An arginine, with its long aliphatic stem and charged tip, sat midway along a helix of the site, not far from a loop bearing two prolines. The target was a RusA family crossover junction endodeoxyribonuclease from Coriobacteriia.

Target sequence: MRQRFEIPGKLPSLNDYVDACRRNPYVGNKAKQRTQDEVMLAIKAARLKPMRAPVSVSFEWVEPDMRRDKDNISSAKKYILDALVESGVISNDNWKWIAGNLPDSYKVNKQNPRVIVTLEGEPR

The binder was a three-helix minibinder of 68 residues, which began as: MSEAAREFQRAIRRALAYLRAGDRPAGIALMRSIADDLQAIIDSAEDVDDDFRDELRILRRRLRDVEQ

Structure prediction before any mutation:
């Protein structure tokens, strides 16, 4: 079974979260929670079915330009994996649950930036 | 403007996109959630960046317009 969902826009990097926390930890925490809530909304809108281990997860990062370094862009997969666990689509993101290498691909589209997430595995 | 404040601007734009797509309940719920977070940030300290206050003021005006 293959399931796919999309998150419109670009996600903040983990460095953005660290920088916000250094200025004000409360602000940093709220911004992070905001990001996770928006990923949860995208997961819910896609009506993803719960899966059983193991699951392969792949990421296509569609950026509006080439200004951000790829490692900063893909650091946001932490938010996506956390949301997949919190939503119950997967029960954990440990070695038992995640098959393969969590691969990333990168594209540019100024008009329609987004993150495309594909899960592959068996339904629960 | 700080990157955290820019994140809230992006979140507001996403909520407005739900309204334009016709999912009014999701858009309004998201706008209210964002307003609650901005209010909590403003309440967290006296020296909070004015950008958060400005974003909340604008967002609450948009909410009134959308809700009637």
């Amino acid at each position: 079974m293959r399931q796919r969902f999309e998150i419109p826009g670009k996600l903040p990097s983990l460095n953005d979260y660290v920088d916000a926390c250094r200025r004000n930890p409360y602000v940093g925490n709220k911004a992070k929670q905001r990001t996770q809530d928006e990923v949860m909304l995208a997961i819910k809108a896609a009506r993803l079915k719960p899966m059983r281990a193991p699951v392969s997860v792949s990421f296509e990062w569609v950026e509006p330009d080439m200004r951000r370094d790829k490692d900063n862009i893909s650091s946001a997969k932490k938010y996506i994996l956390d949301a997949l666990v919190e939503s119950g689509v997967i029960s954990n993101d440990n070695w038992k649950w995640i098959a393969g290498n969590l691969p990333d691909s990168y594209k540019v589209n100024k008009q329609n930036p987004r993150v495309i997430v594909t899960l592959e595995g068996e339904p629960r | 403007m700080s990157e955290a404040a820019r994140e809230f601007q992006r979140a507001i734009r996403r909520a407005l996109a739900y309204l334009r797509a016709g999912d009014r309940p999701a858009g309004i719920a998201l706008m209210r959630s964002i307003a609650d977070d901005l209010q909590a940030i403003i309440d967290s300290a006296e020296d909070v960046d004015d950008d958060f206050r400005d974003e909340l003021r604008i967002l609450r005006r948009r909410l009134r317009d959308v809700e009637q």

All structures and outcomes here were predicted by computation, and none was tested at the bench. Each design introduced its mutations into the best binder so far, called the template.

## Design 1: S33K

Predicted binding deteriorated after S33K. The mutation put a long, positive side chain on binder helix 2, but neither the starting binder nor the variant could be placed reliably on the target, so no contact explained the loss.

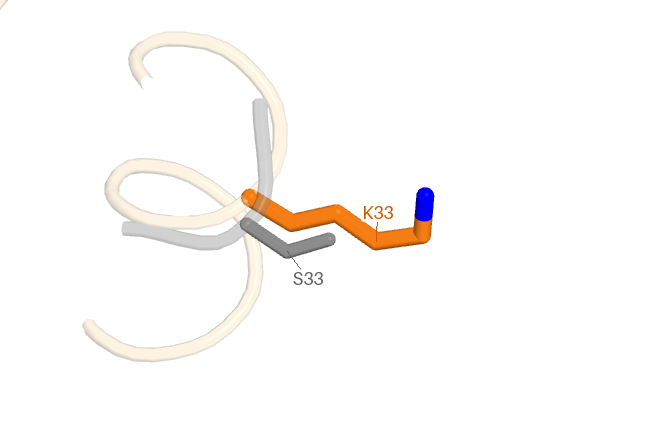
S33K, with the old binder laid onto the new pose, the old side chain gray and the new orange; target residues, blue elsewhere, were too distant to draw. Each close-up shows one of several predicted models, with close polar atoms joined by dashes; a bond that most other predictions lack is treated as absent in the text.

## Design 2: R14E and F52V

When R14E and F52V were applied, computed binding went down. One reversed a charge on binder helix 1 and the other removed an aromatic ring from helix 3. With no trustworthy pose, neither could be singled out.

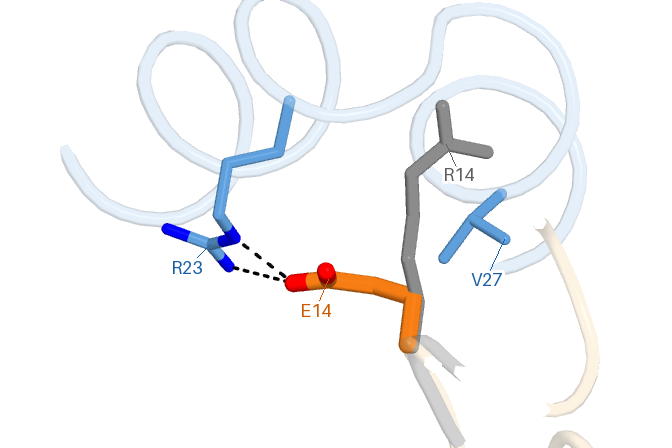
R14E with target Arg23 and Val27, the old binder laid onto the new pose.

## Design 3: R6K

With R6K included, the binder was predicted to track the template closely. The exchange preserved a positive charge on helix 1, the docking remained uncertain, and the starting sequence stayed the template.

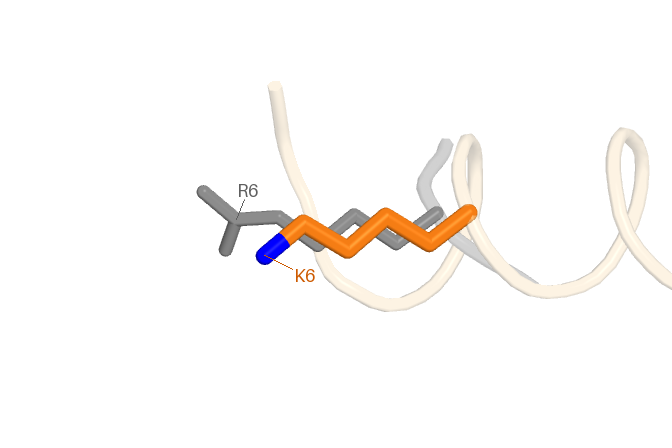
R6K, with no target residue near enough to draw.

## Design 4: R14V

R14V, on binder helix 1, weakened modelled binding. A long, charged side chain gave way to a short, branched one that is less at home in helices, but the pose was too uncertain to reveal a cause.

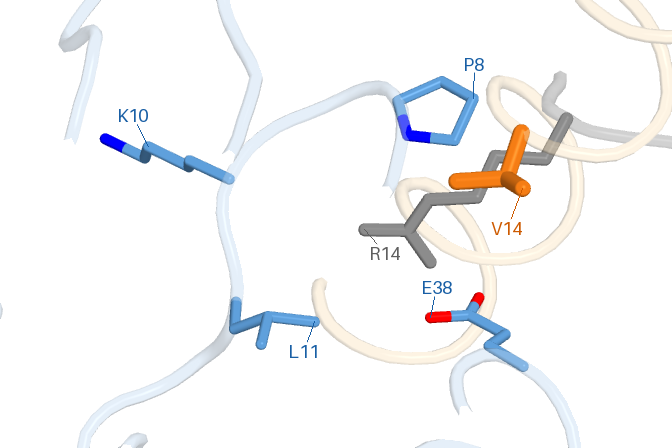
R14V with target Pro8, Lys10, Leu11 and Glu38.

## Design 5: E7L

Modelling suggested that, upon E7L, the binder gained affinity for the target. A well-defined pose appeared for the first time, with Leu7 on binder helix 1 nestled against target Pro12, Tyr17 and Ala31. That largely nonpolar patch probably suited leucine better than glutamate, whose charge is costly to bury. E7L was carried forward.

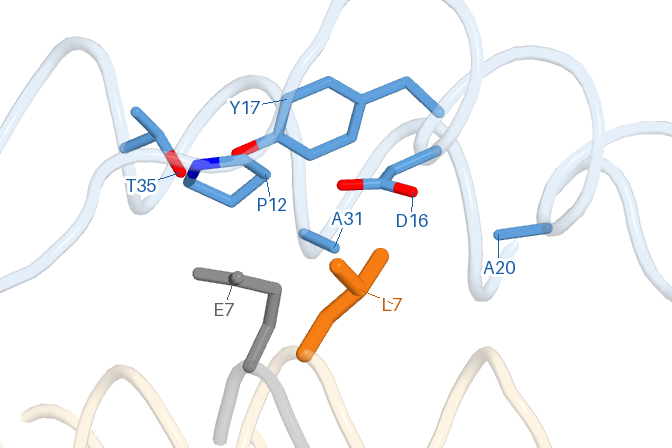
E7L among target Pro12, Asp16, Tyr17, Ala20, Ala31 and Thr35.

## Design 6: E3P and R6K

Predicted binding improved after E3P and R6K. Binder Glu3 had sat near the like charge of target Asp19, whereas Pro3 rested against target Arg23, and binder Ala4 now met target Val27. Neither arginine nor lysine at binder position 6 held a lasting contact.

Proline is well tolerated at the start of a helix and plausibly relieved a repulsion here, although E3P was never tried alone. Both mutations entered the template.

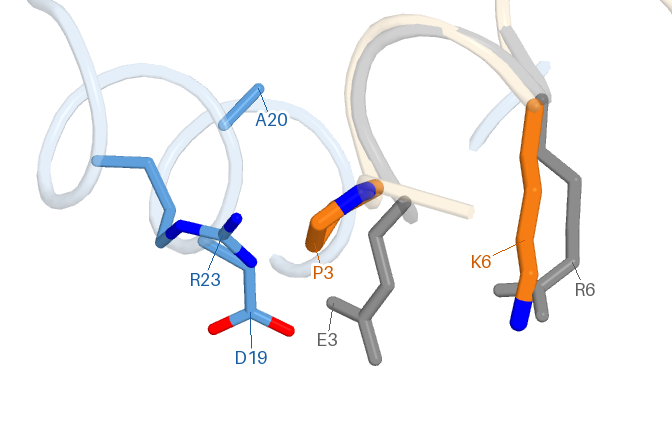
E3P and R6K, with target Asp19, Ala20 and Arg23.

## Design 7: S33R and I34V

When S33R and I34V were applied, computed binding fell sharply. On the template's helix 2, Ser33 had hydrogen-bonded to target Arg34 while Ile34 lay against it; the variant had no reliable pose. Setting arginine beside arginine, trimming the neighbouring packing, or both could have been responsible.

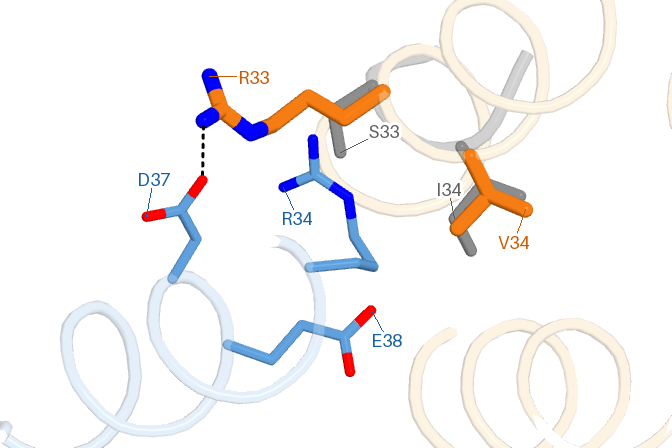
S33R and I34V, with target Arg34, Asp37 and Glu38.

## Design 8: L7H

With L7H included, the binder was predicted to fall far short of the template. Binder Leu7 had fitted among target Pro12, Asp16, Tyr17 and Ala31, and with histidine the defined pose was lost. Like the original glutamate, histidine was probably too polar for this spot.

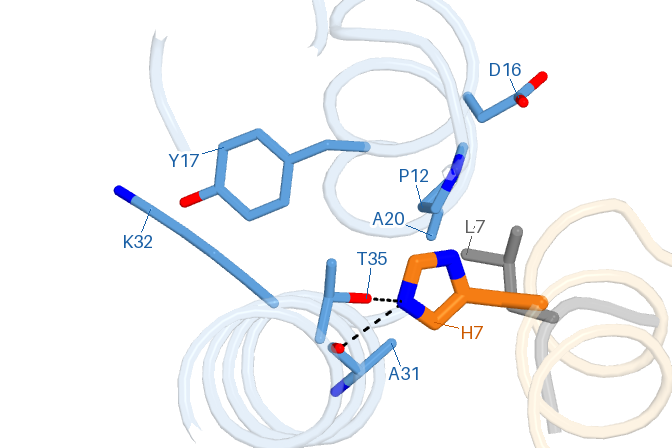
L7H among target residues including Pro12, Asp16, Tyr17 and Ala31.

## Design 9: Y18F and I41Y

Y18F and I41Y, on binder helices 1 and 2, greatly weakened modelled binding. Binder Tyr18 had leaned on target Pro8, and binder Ile41 on target Val27 and Lys30. The variant could not be docked with confidence, leaving the lost hydroxyl and the added bulk as inseparable suspects.

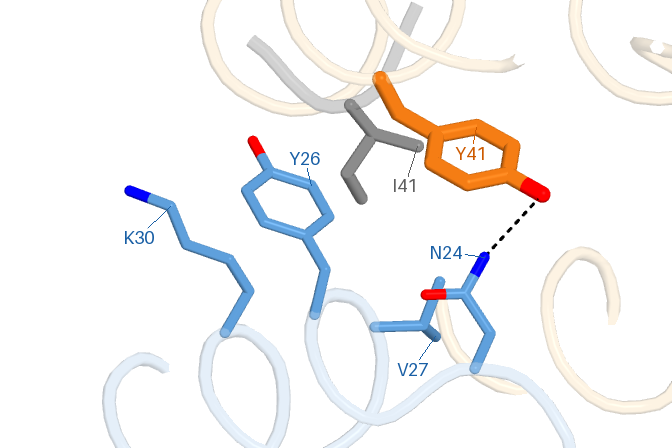
I41Y with target Asn24, Tyr26, Val27 and Lys30.

## Design 10: A11L and Y18Q

Modelling suggested that, upon A11L and Y18Q, the binder lost affinity. On binder helix 1, Leu11 kept alanine's contact with target Arg34 and also reached Thr35, while Gln18 traded tyrosine's partner, target Pro8, for Leu41. Elsewhere, binder Leu7 lost target Asp16 and binder Leu30 lost target Leu41, though binder Ile41 gained target Tyr26. This looked like a shift in seating, which either mutation might have caused.

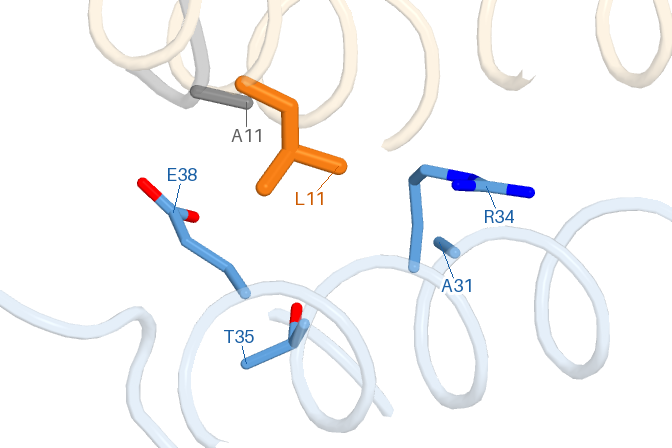
A11L with target Ala31, Arg34, Thr35 and Glu38.

## Design 11: I58K

Predicted binding remained comparable after I58K. Neither side chain at this position on binder helix 3 engaged the target consistently, which probably explained the indifference. The template was unchanged.

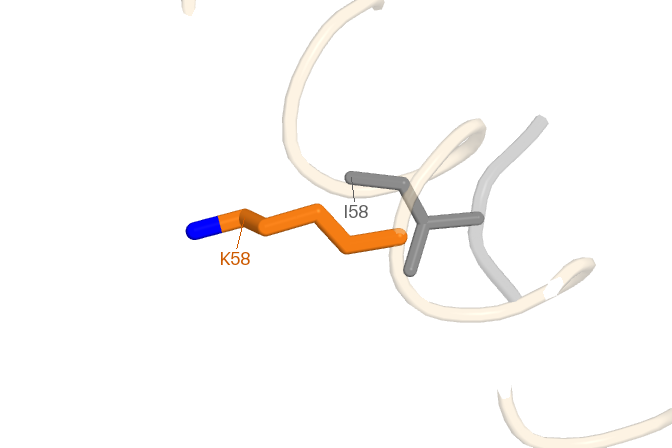
I58K, with no target residue within drawing range.

## Design 12: A4W and A11N

When A4W and A11N were applied, computed binding dropped steeply. Binder Ala4 and Ala11 had brought helix 1 against target Val27 and Arg34, respectively, and the variant found no convincing pose. A bulky indole or a polar amide may have fitted poorly where a methyl group had sufficed.

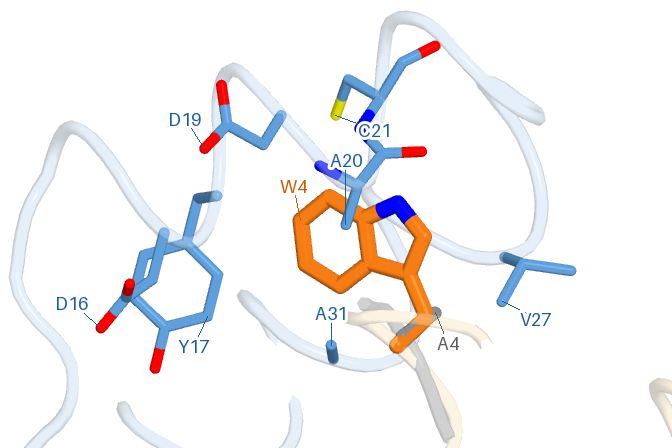
A4W laid onto the earlier design's pose, with target residues including Tyr17, Ala20 and Val27.

## Design 13: D37E

With D37E included, the binder was expected to underperform the template. Asp37 on binder helix 2 had formed salt bridges with target Lys30 and Arg34, but glutamate kept only Arg34. Binder Ser33 also lost its backbone hydrogen bond to that arginine. Since the charge was unchanged, the extra methylene probably spoiled the geometry.

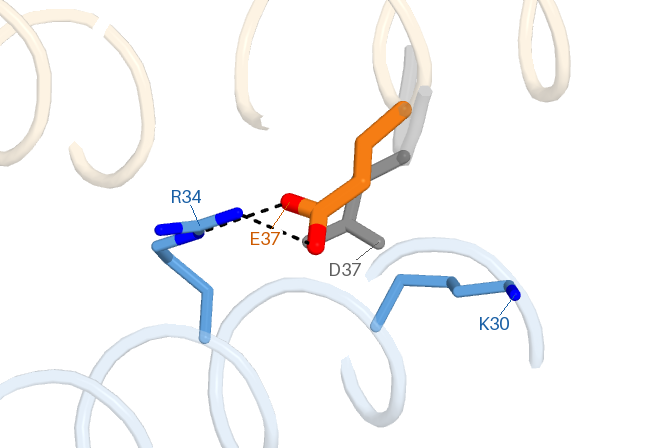
D37E with target Lys30 and Arg34.

## Design 14: A40P

A40P, within binder helix 2, weakened predicted binding. Alanine had only grazed target Tyr26 and Lys30, and proline brushed Tyr26 alone. Nearby, binder Ile41 lost target Lys30 and binder Ser44 lost target Tyr26. Proline cannot donate a backbone hydrogen bond, so it may have distorted the helix and displaced these neighbours.

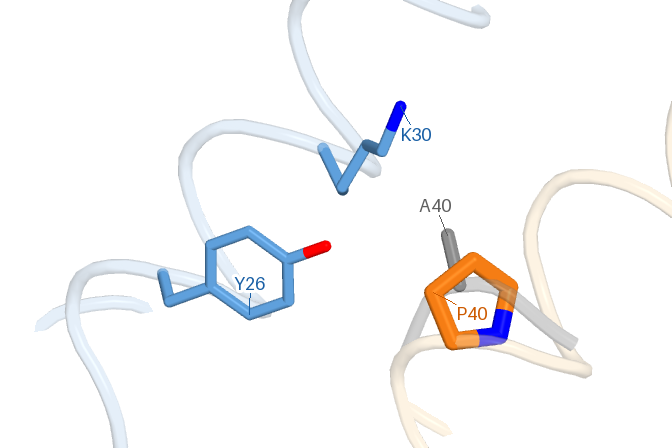
A40P with target Tyr26 and Lys30.

## Design 15: R14M

Modelling suggested that R14M cost the binder affinity. Binder Arg14 had touched target Pro8, hydrogen-bonded to the backbone of target Lys10 and formed a salt bridge with target Glu38. Methionine lay against Pro8 and Glu38 but offered neither polar interaction. A need for the guanidinium group would also fit the earlier losses in designs carrying valine or glutamate here.

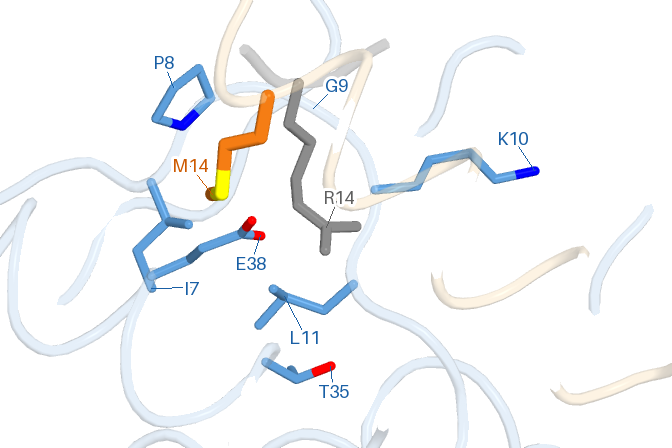
R14M with target residues including Pro8, Gly9, Lys10 and Glu38.

## Design 16: L30Y and D49K

Predicted binding deteriorated severely after L30Y and D49K. Leu30 on binder helix 2 had sat against target Glu38 and Leu41, while Asp49, in a binder loop, just reached target Arg23. No dependable pose survived. Crowding by the ring and repulsion between lysine and arginine were both plausible causes.

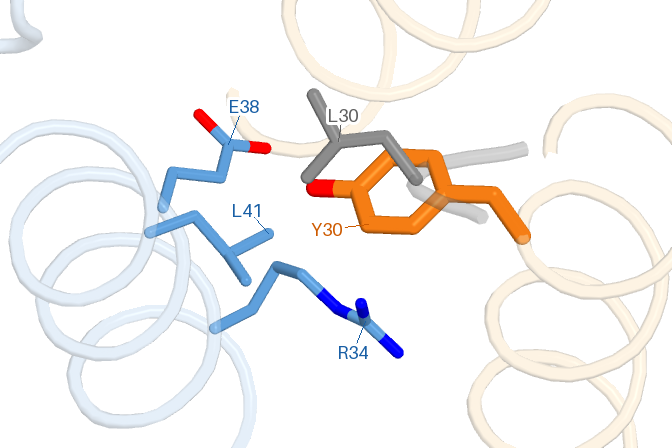
L30Y with target Arg34, Glu38 and Leu41.

## Design 17: Y18L

When Y18L was applied, computed binding went down a long way. Binder Tyr18 had rested on target Pro8, and with leucine the docking became uncertain. Aromatic rings pair well with proline, which may have mattered here. Whether a ring alone would suffice stayed unresolved, since phenylalanine had been tried only alongside I41Y.

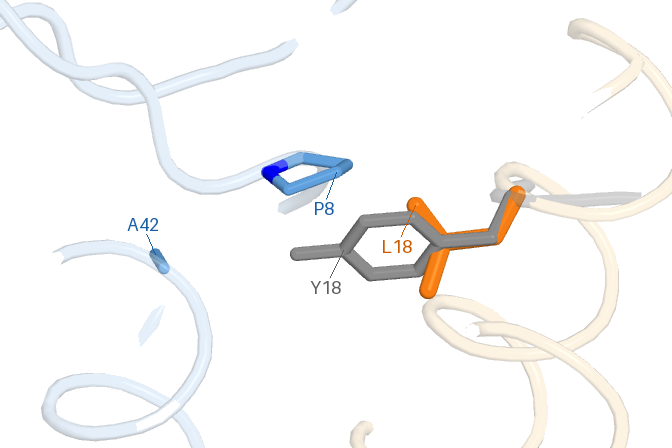
Y18L laid onto the earlier design's pose, with target Pro8 and Ala42.

## Design 18: R10M

With R10M included, the binder was predicted to outbind the template by a wide margin. Arg10 on binder helix 1 had made a salt bridge with target Asp16, but close to the positive target residues Lys10 and Arg68. Methionine instead lay along the target loop at Lys10, Leu11 and Pro12. Binder Arg14 gained contact with target Gly9, while binder Ala11 lost target Arg34.

Relief of repulsion and new packing apparently outweighed the lost salt bridge. R10M joined the template.

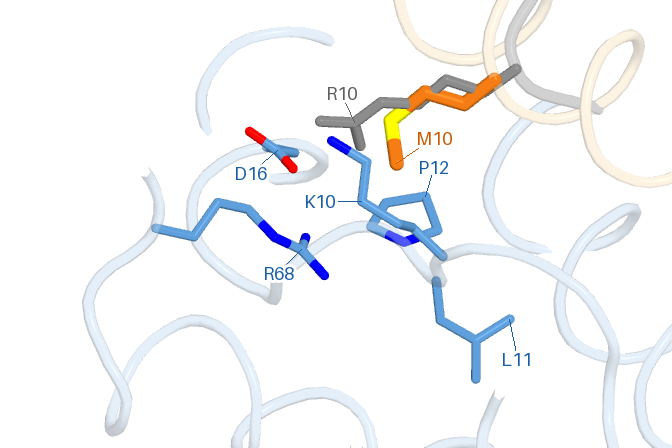
R10M with target Lys10, Leu11, Pro12, Asp16 and Arg68.

## Design 19: S2D and I41Y

S2D and I41Y, at the binder's N-terminus and on helix 2, greatly weakened modelled binding. Binder Asp2 formed a salt bridge with target Arg23, which serine had only skimmed. Binder Tyr41 kept isoleucine's contact with target Val27 but exchanged Lys30 for Asn24. Binder Phe8 also lost target Ala31 and Arg34, and binder Leu7 traded target Asp16 for Ala20.

Both designs containing I41Y fared badly, hinting that the ring disturbed the fit, but neither isolated it.

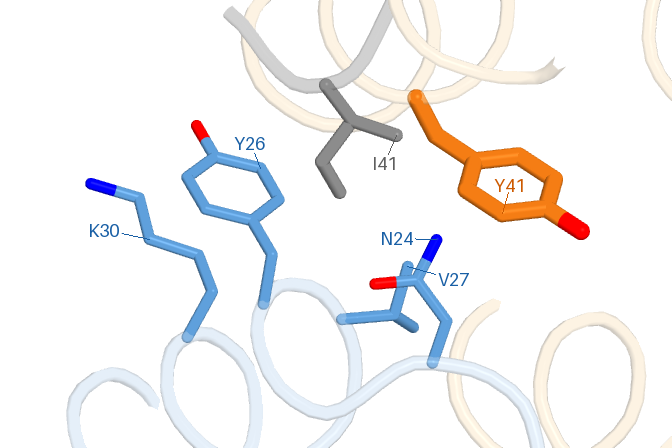
I41Y beside target Asn24, Tyr26, Val27 and Lys30.

## The final design and what the target wanted

Design 18 was the best overall, carrying E3P, R6K, E7L and R10M. It had a confidently modelled interface and was predicted to bind far better than the start.

Final sequence: MSPAAKLFQMAIRRALAYLRAGDRPAGIALMRSIADDLQAIIDSAEDVDDDFRDELRILRRRLRDVEQ

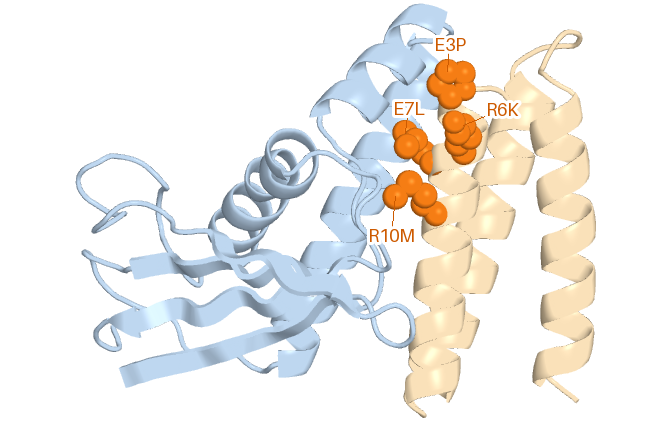
The final complex, with the target pale blue, the binder pale orange and side chains that differ from the start as orange spheres.

The predictions favored nonpolar side chains where binder helix 1 met the surface around target Pro12: leucine at position 7 and methionine at 10. Further along, they favored binder Arg14, linking target Glu38 to the backbone of target Lys10, and binder Tyr18 against target Pro8. In the final model, binder Pro3 rested on target Asp19 and Ala20, binder Ala4 on target Val27, and binder Phe8 on target Lys30, Ala31 and Arg34.

On binder helix 2, the favored arrangement gathered Ser33, Ile34 and the short, acidic Asp37 around target Arg34, flanked by the binder's aliphatic Leu30 and Ile41. Of these, only Asp37 was tested singly in a defined pose.

The predictions argued against polar residues at binder position 7, arginine at 10, replacing Arg14 or Tyr18, lengthening Asp37 and placing proline at 40. Less certainly, because the mutations came in pairs, they also disfavored an acid at binder position 3 and added bulk at 4, 11, 30 and 41.